# Mutating a minibinder against Pathogenicity locus

The target is Pathogenicity locus.

Target sequence: MKKNIDYELTVAEKQTLKQQKVSQKMLRDYAPDEIAAMLAASPQRSKELHALAEFQSIPSLGIGFAKELMAQGYYSLDELKGRSPVELFDAYEKHCNCWADPCVEDSYRLLTHYIEHRDESKRWWNFTAERKAYREKYGFPPDRPTRAWHETGLFPKMESYKEKLEGK

Starting binder sequence: MSEFEKAVEDAVDTLFEEYKKEVLKKGELDKETLFEIYSALYMLFSNTSENYGEEEEVDEVFDELFEEFVERLKEALKEQ

Predicted structure:
Amino acid sequence: MKKNIDYELTVAEKQTLKQQKVSQKMLRDYAPDEIAAMLAASPQRSKELHALAEFQSIPSLGIGFAKELMAQGYYSLDELKGRSPVELFDAYEKHCNCWADPCVEDSYRLLTHYIEHRDESKRWWNFTAERKAYREKYGFPPDRPTRAWHETGLFPKMESYKEKLEGK
Amino acid sequence: MSEFEKAVEDAVDTLFEEYKKEVLKKGELDKETLFEIYSALYMLFSNTSENYGEEEEVDEVFDELFEEFVERLKEALKEQ
């Protein structure tokens, strides 16, 4: 079964596809070039559609990770070839100005592994042991942001859990 | 068992062994570890649900799995 790709379509884009009798569930049957053509997408929007498809093609990585890569200016796997997952994750934390959820580092470790080996058998949780061992031995950069991701107030699900833990 | 359920089960087994090691080494299940587990399991469910198109039941299954995961860790601490 083909993996679902979330293109984060606007209301107008969904309407355009609906008029062409293409549902959201049918999108996995189309390449991003075909979707861009159906949408008459601008060059920049076409670039985004391709990036979303390419990054989400990696097993266990979803729209959130793909969007964070684009927010950092990455639009292809080729741009990330040969990069260190530790350096990419440390840069991501500085980009966010907080220390991030540790499983995000596992995602970067999967990303670089996939780029080098095209190994479809791995998932981000297969790198958790390696990440924990690495950080126990080598730690983090001395300039790591000190505010935790869960202290930012930007993660609604975590805020709900904190309320449950504290009084519920 | 569906492919969604198999993927979740594999991930949970893998993550549990890693967090069990950490919790037993610390001798406690502290809030930072709870937040990390919550986020890891939520990311797992969100991404797996997206991949298999099974959004509607994720929150119910997630809450039960998270509570069971935590209870298993507490039991491991008691047996130590």

All structures and outcomes here are computed predictions, and none comes from a binding measurement.

## Design 1: F35I

F35I, in the binder's second helix, leaves predicted affinity about level with the starting design, our first reference. The phenylalanine lies against target H150, M158, Y161, K162 and L165, and isoleucine reaches all but Y161. A smaller hydrophobic side chain apparently serves this patch adequately. The reference keeps F35.

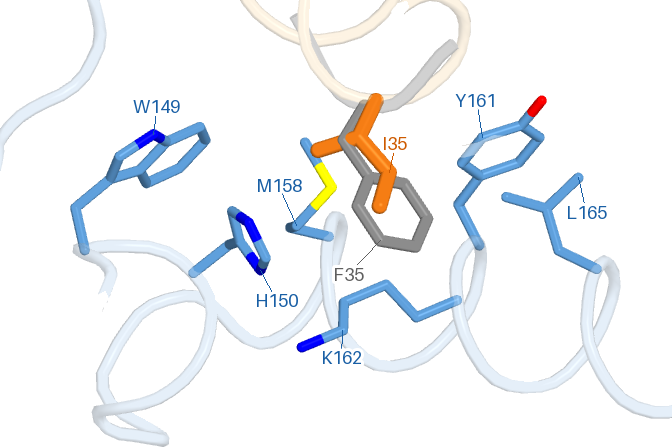
F35I beside target W149, H150, M158, Y161, K162 and L165, with the old side chain gray, the new one orange and target residues blue. Only one of the repeated predictions is pictured each time, with dashes for its possible hydrogen bonds; only those that persist from model to model count as bonds in the text.

## Design 2: K25Q

With K25Q, in the first helix, the modelled interface neither improves nor deteriorates appreciably. The lysine forms a salt bridge with target E136, which neutral glutamine only grazes. That charge pair seems to contribute little, as is common when water can compete for both partners. K25 stays.

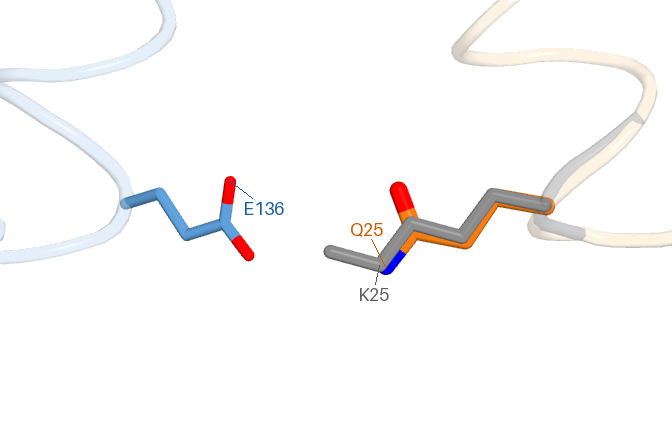
K25Q with target E136.

## Design 3: S39L

S39L, in the second helix, lowers predicted affinity. Serine hydrogen-bonds to target D101 and rests against W149. Leucine contacts both, along with M158, but cannot make the hydrogen bond, and binder F35 loses touch with M158. A bulky nonpolar group is probably a poor neighbor for the aspartate's charge. The mutation is dropped.

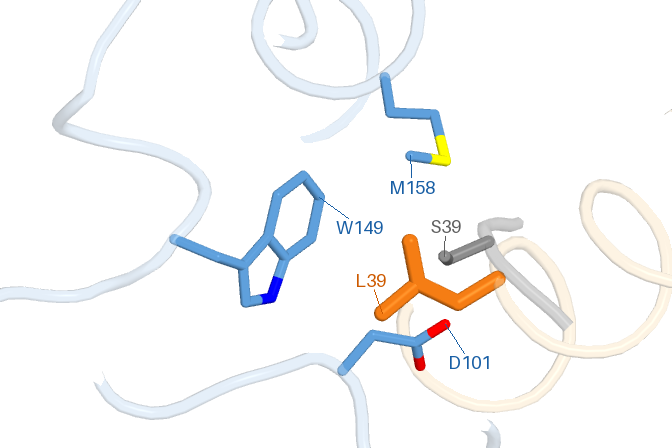
S39L among target D101, W149 and M158.

## Design 4: E36F

The modelled interface improves with E36F, in the second helix. The glutamate touches target P102 and forms salt bridges with R131 and K132. Phenylalanine gives up those bridges and settles against W99 and P102, while binder E18 takes over the pairing with target K132.

Tryptophan and proline both offer good surfaces for an aromatic ring, so covering them plausibly outweighs the lost charge pairs. This design becomes the reference.

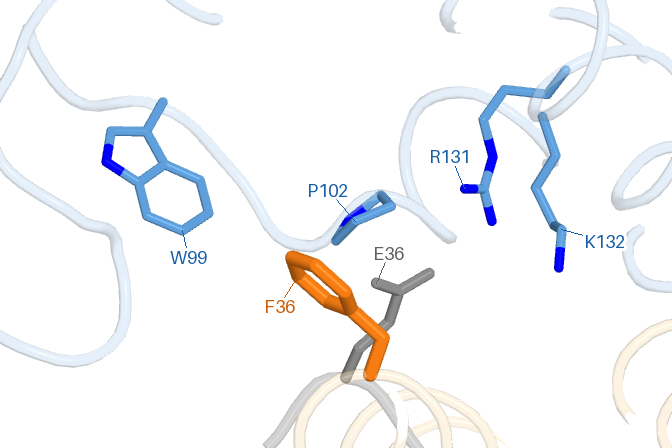
E36F with target W99, P102, R131 and K132.

## Design 5: Y42V and F66V

Combining Y42V in the second helix with F66V in the third makes little difference to predicted affinity. V42 keeps the tyrosine's contacts with target K157 and M158, whereas V66 retains only a trace of the phenylalanine's contact with target Y161. Neither ring looks essential, although opposing effects could cancel in a double mutant. Neither mutation is kept.

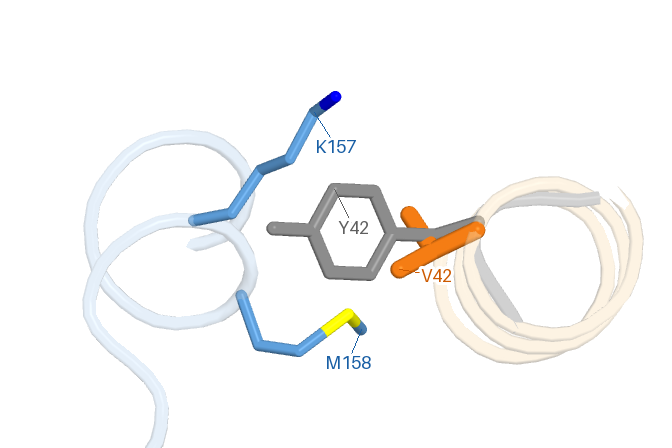
Y42V next to target K157 and M158.

## Design 6: Y42D

Y42D is predicted to stabilize the complex. Where tyrosine leans on target K157 and M158, aspartate forms a salt bridge with K157, replacing the one from binder D63. Farther along the helix, binder N47 and E50 gain hydrogen bonds to the backbone of target S60 and I63, respectively.

Valine brought no gain here in its double mutant, which suggests that the negative charge helps more than the smaller size, though the backbone bonds may share the credit. The reference now carries E36F and Y42D.

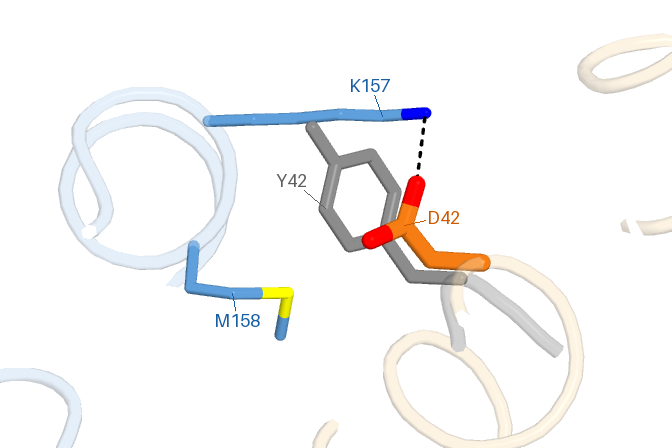
Y42D next to target K157 and M158.

## Design 7: E50K

Predicted affinity falls sharply with E50K, near the end of the second helix. Glutamate hydrogen-bonds to the backbone of target I63, but lysine finds no stable partner. The binder shifts, and its D10 loses a hydrogen bond to target W125. A carboxylate can accept a bond from a backbone NH while lysine's ammonium cannot, which may explain the slip. E50 is retained.

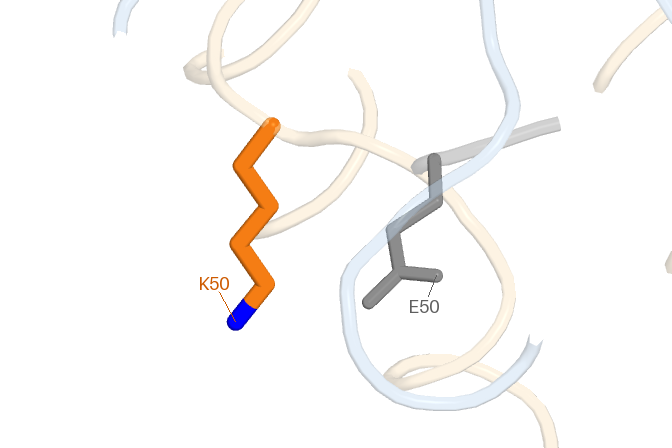
E50K, with the old binder overlaid on the new pose and no target residue near enough to draw.

## Design 8: L34K

L34K, in the second helix, has essentially no effect on predicted affinity. Leucine and lysine both rest against target L165. Lysine's long hydrocarbon stem can presumably stand in for leucine while its charged tip points toward water. The reference is unchanged.

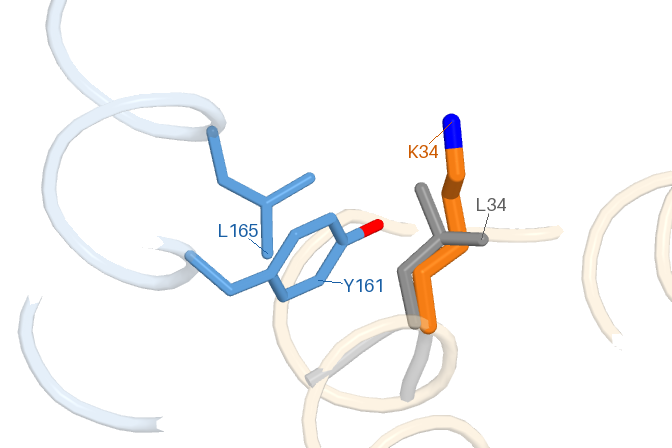
L34K near target Y161 and L165.

## Design 9: D10M

D10M, in the first helix, makes the design much less likely to bind, by the model. Aspartate hydrogen-bonds to target W125, whose ring NH is a natural donor. Methionine makes no lasting contact, the binder moves, and the backbone bond between binder N51 and target N4 disappears.

D10 may help hold the binder in register. Its bond also vanished in design 1 without a penalty, however, so that loss alone may not explain the drop. D10 stays.

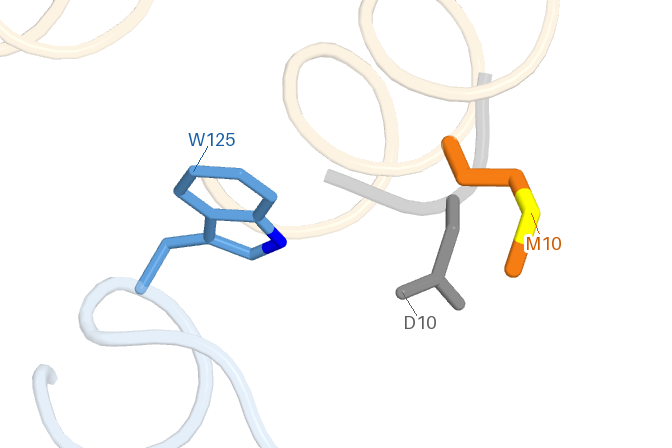
D10M with target W125.

## Design 10: Y52H

The modelled interface deteriorates severely with Y52H, toward the end of the second helix. Tyrosine lies against target K3, whereas histidine holds no consistent contact and the binder adopts another pose. The larger ring may be a better platform for the lysine chain, but such a modest contact does not fully explain the result. The mutation is discarded.

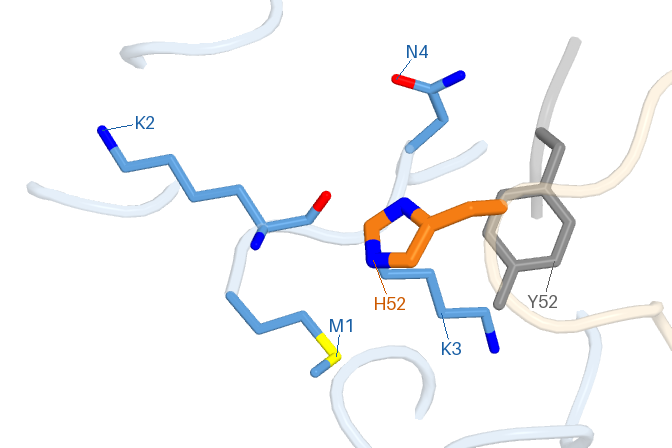
Y52H near target M1, K2, K3 and N4.

## Design 11: S39N

S39N is predicted to destabilize the complex greatly. Like serine, asparagine hydrogen-bonds to target D101 and touches W149 and M158, so its own contacts do not account for the outcome. Elsewhere, binder F35 loses target L165, and binder E50 loses its bond to target I63.

Since nonpolar leucine and polar asparagine both fare worse, a reasonable inference is that this position has room only for a small side chain. Serine remains.

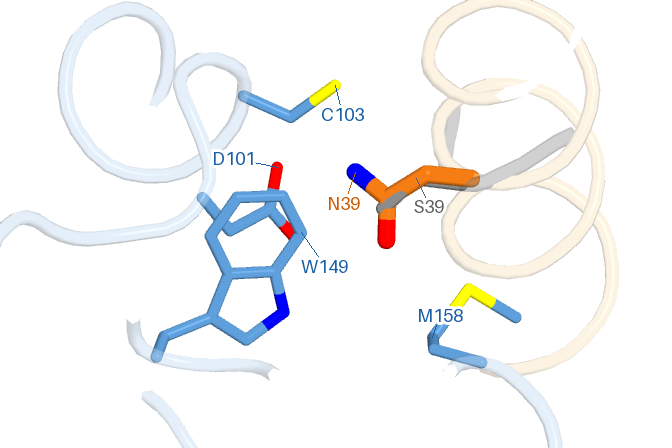
S39N among target D101, C103, W149 and M158.

## Design 12: A40Q

Predicted affinity is far lower with A40Q, in the second helix. Alanine only brushes target C103 and W124. With glutamine, the binder sits differently, and the new side chain lies loosely near target D101 and W149. A residue with little contact can still matter, perhaps here because its small size lets the helix approach closely. A40 is kept.

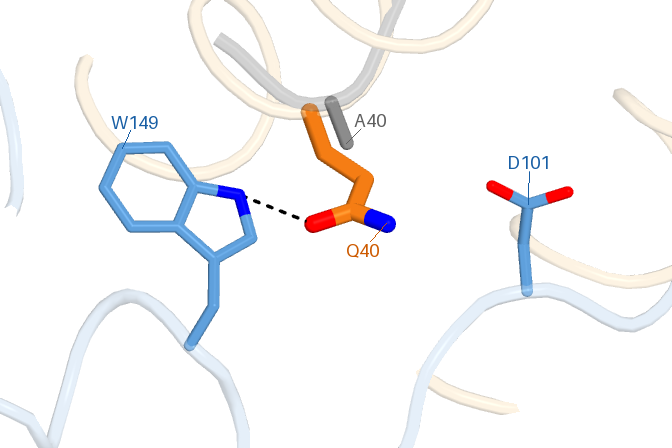
A40Q near target D101 and W149, with the old binder overlaid on the new pose.

## Design 13: E18A and L44M

Together, E18A in the first helix and L44M in the second cause a steep fall in predicted affinity. In the reference, E18 contacts target A129 and K132, and L44 contacts target W125. The mutant docks differently, with A18 against target W99 and M44 just reaching C103. Shortening the glutamate or reshaping the hydrophobic contact could be responsible, and this pair cannot tell us which. Both mutations are dropped.

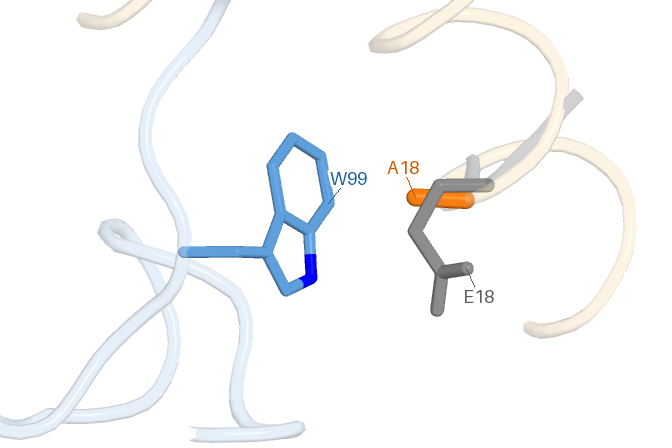
E18A near target W99, with the old binder overlaid on the new pose.

## Design 14: E50L

E50L makes the design less likely to bind, by the model. Leucine cannot reproduce glutamate's hydrogen bond to the target I63 backbone and only skims N4 and I63. Binder N51 gains a bond to target K3 but loses its backbone bond to N4, and binder Y52 leaves K3. As with lysine, removing the hydrogen-bond acceptor appears to unsettle this end of the helix. The reference keeps E50.

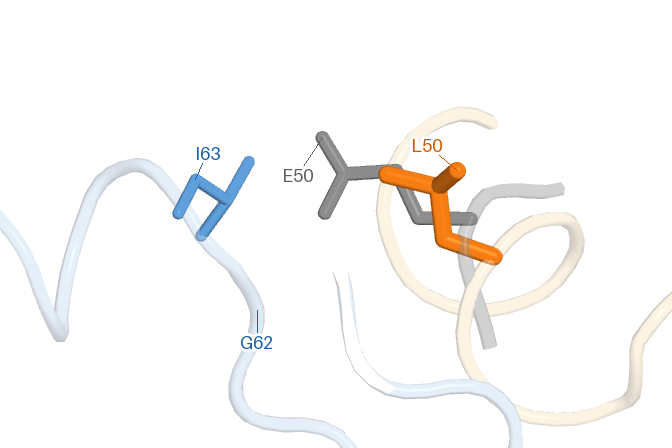
E50L beside target G62 and I63.

## Design 15: L15M and F35L

Pairing L15M in the first helix with F35L in the second is predicted to destabilize the complex severely. L15 normally nestles against target W124, W125 and T128, and F35 against target W149, H150, M158, K162 and L165. The mutant's placement is too uncertain for new contacts to be read.

The earlier tolerance of F35I casts some suspicion on L15M, but leucine differs in shape from isoleucine, and neither mutation is tested alone. Neither is carried forward.

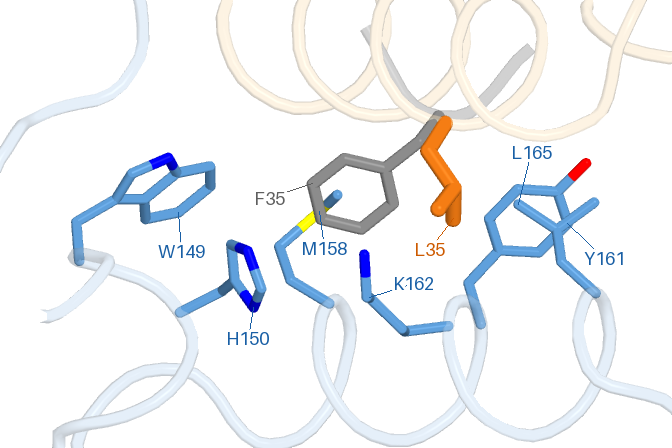
F35L with target W149, H150, M158, Y161, K162 and L165, the variant overlaid on the earlier design's pose.

## Design 16: A11G and N51E

Predicted affinity rises with A11G in the first helix and N51E near the end of the second. Glycine surrenders most of alanine's contact with target W125. Glutamate preserves asparagine's contact with target K3 and its backbone bond with N4, and adds a hydrogen bond to the backbone of target S60.

The longer, charged side chain may secure that loop better, but the gain belongs to the pair, since neither mutation is isolated. Both join the reference.

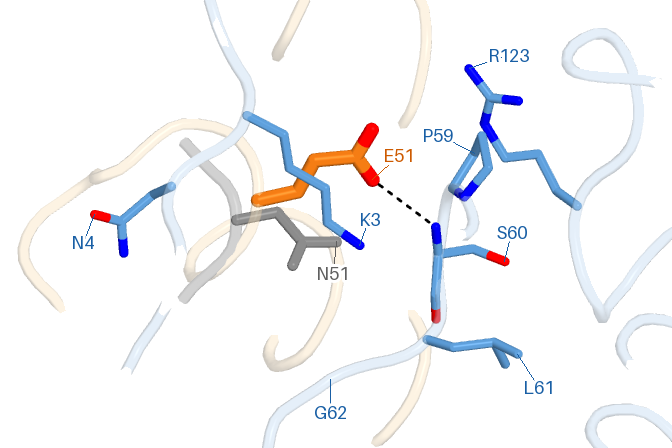
N51E with target K3, N4, P59, S60, L61, G62 and R123.

## Design 17: F35V

F35V leaves predicted affinity roughly where it was. Phenylalanine sits snugly against target W149, H150, M158, K162 and L165, while valine makes only glancing contact with these and Y161. As with isoleucine, the result suggests that this broad patch does not require an aromatic ring. The reference keeps F35.

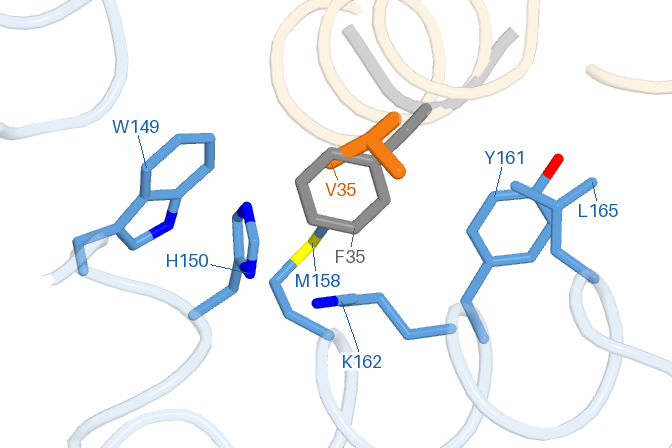
F35V with target W149, H150, M158, Y161, K162 and L165.

## What the target wants from a binder

The best design overall is design 16, which carries A11G, E36F, Y42D and N51E. Its predicted affinity is far higher than the starting binder's, and its interface is modelled with confidence.

Final binder sequence: MSEFEKAVEDGVDTLFEEYKKEVLKKGELDKETLFFIYSALDMLFSNTSEEYGEEEEVDEVFDELFEEFVERLKEALKEQ

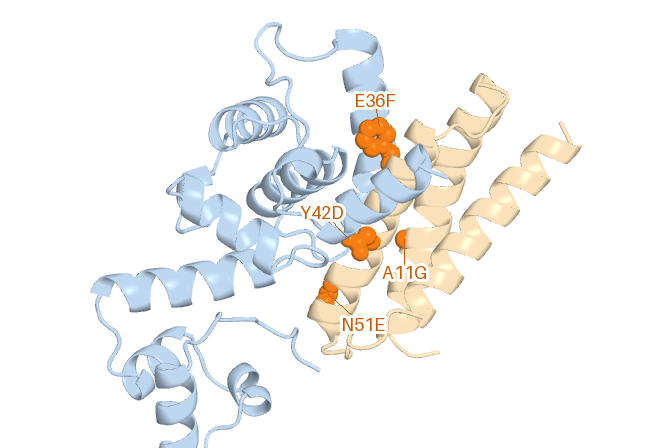
The final complex, with the target pale blue, the binder pale orange and side chains that differ from the start shown as orange spheres.

The predictions favor an interface carried mainly by the binder's second helix, with support from the first. They favor an aromatic residue at binder position 36, against target W99 and P102, and an acidic one at 42, facing target K157. Hydrogen-bond acceptors suit binder position 10, by target W125, and position 50, by the target I63 backbone. Glutamate at 51, reaching target S60, is favored in combination with G11.

Binder L15, M43 and L44 supply hydrophobic contact around target W124 and W125, although their individual contributions remain untested. The binder tolerates glutamine at 25, lysine at 34, and isoleucine or valine at 35.

The predictions argue against enlarging binder S39 or A40, replacing D10 with methionine or E50 with lysine or leucine, and exchanging Y52 for histidine. They also disfavor the pairs E18A with L44M and L15M with F35L.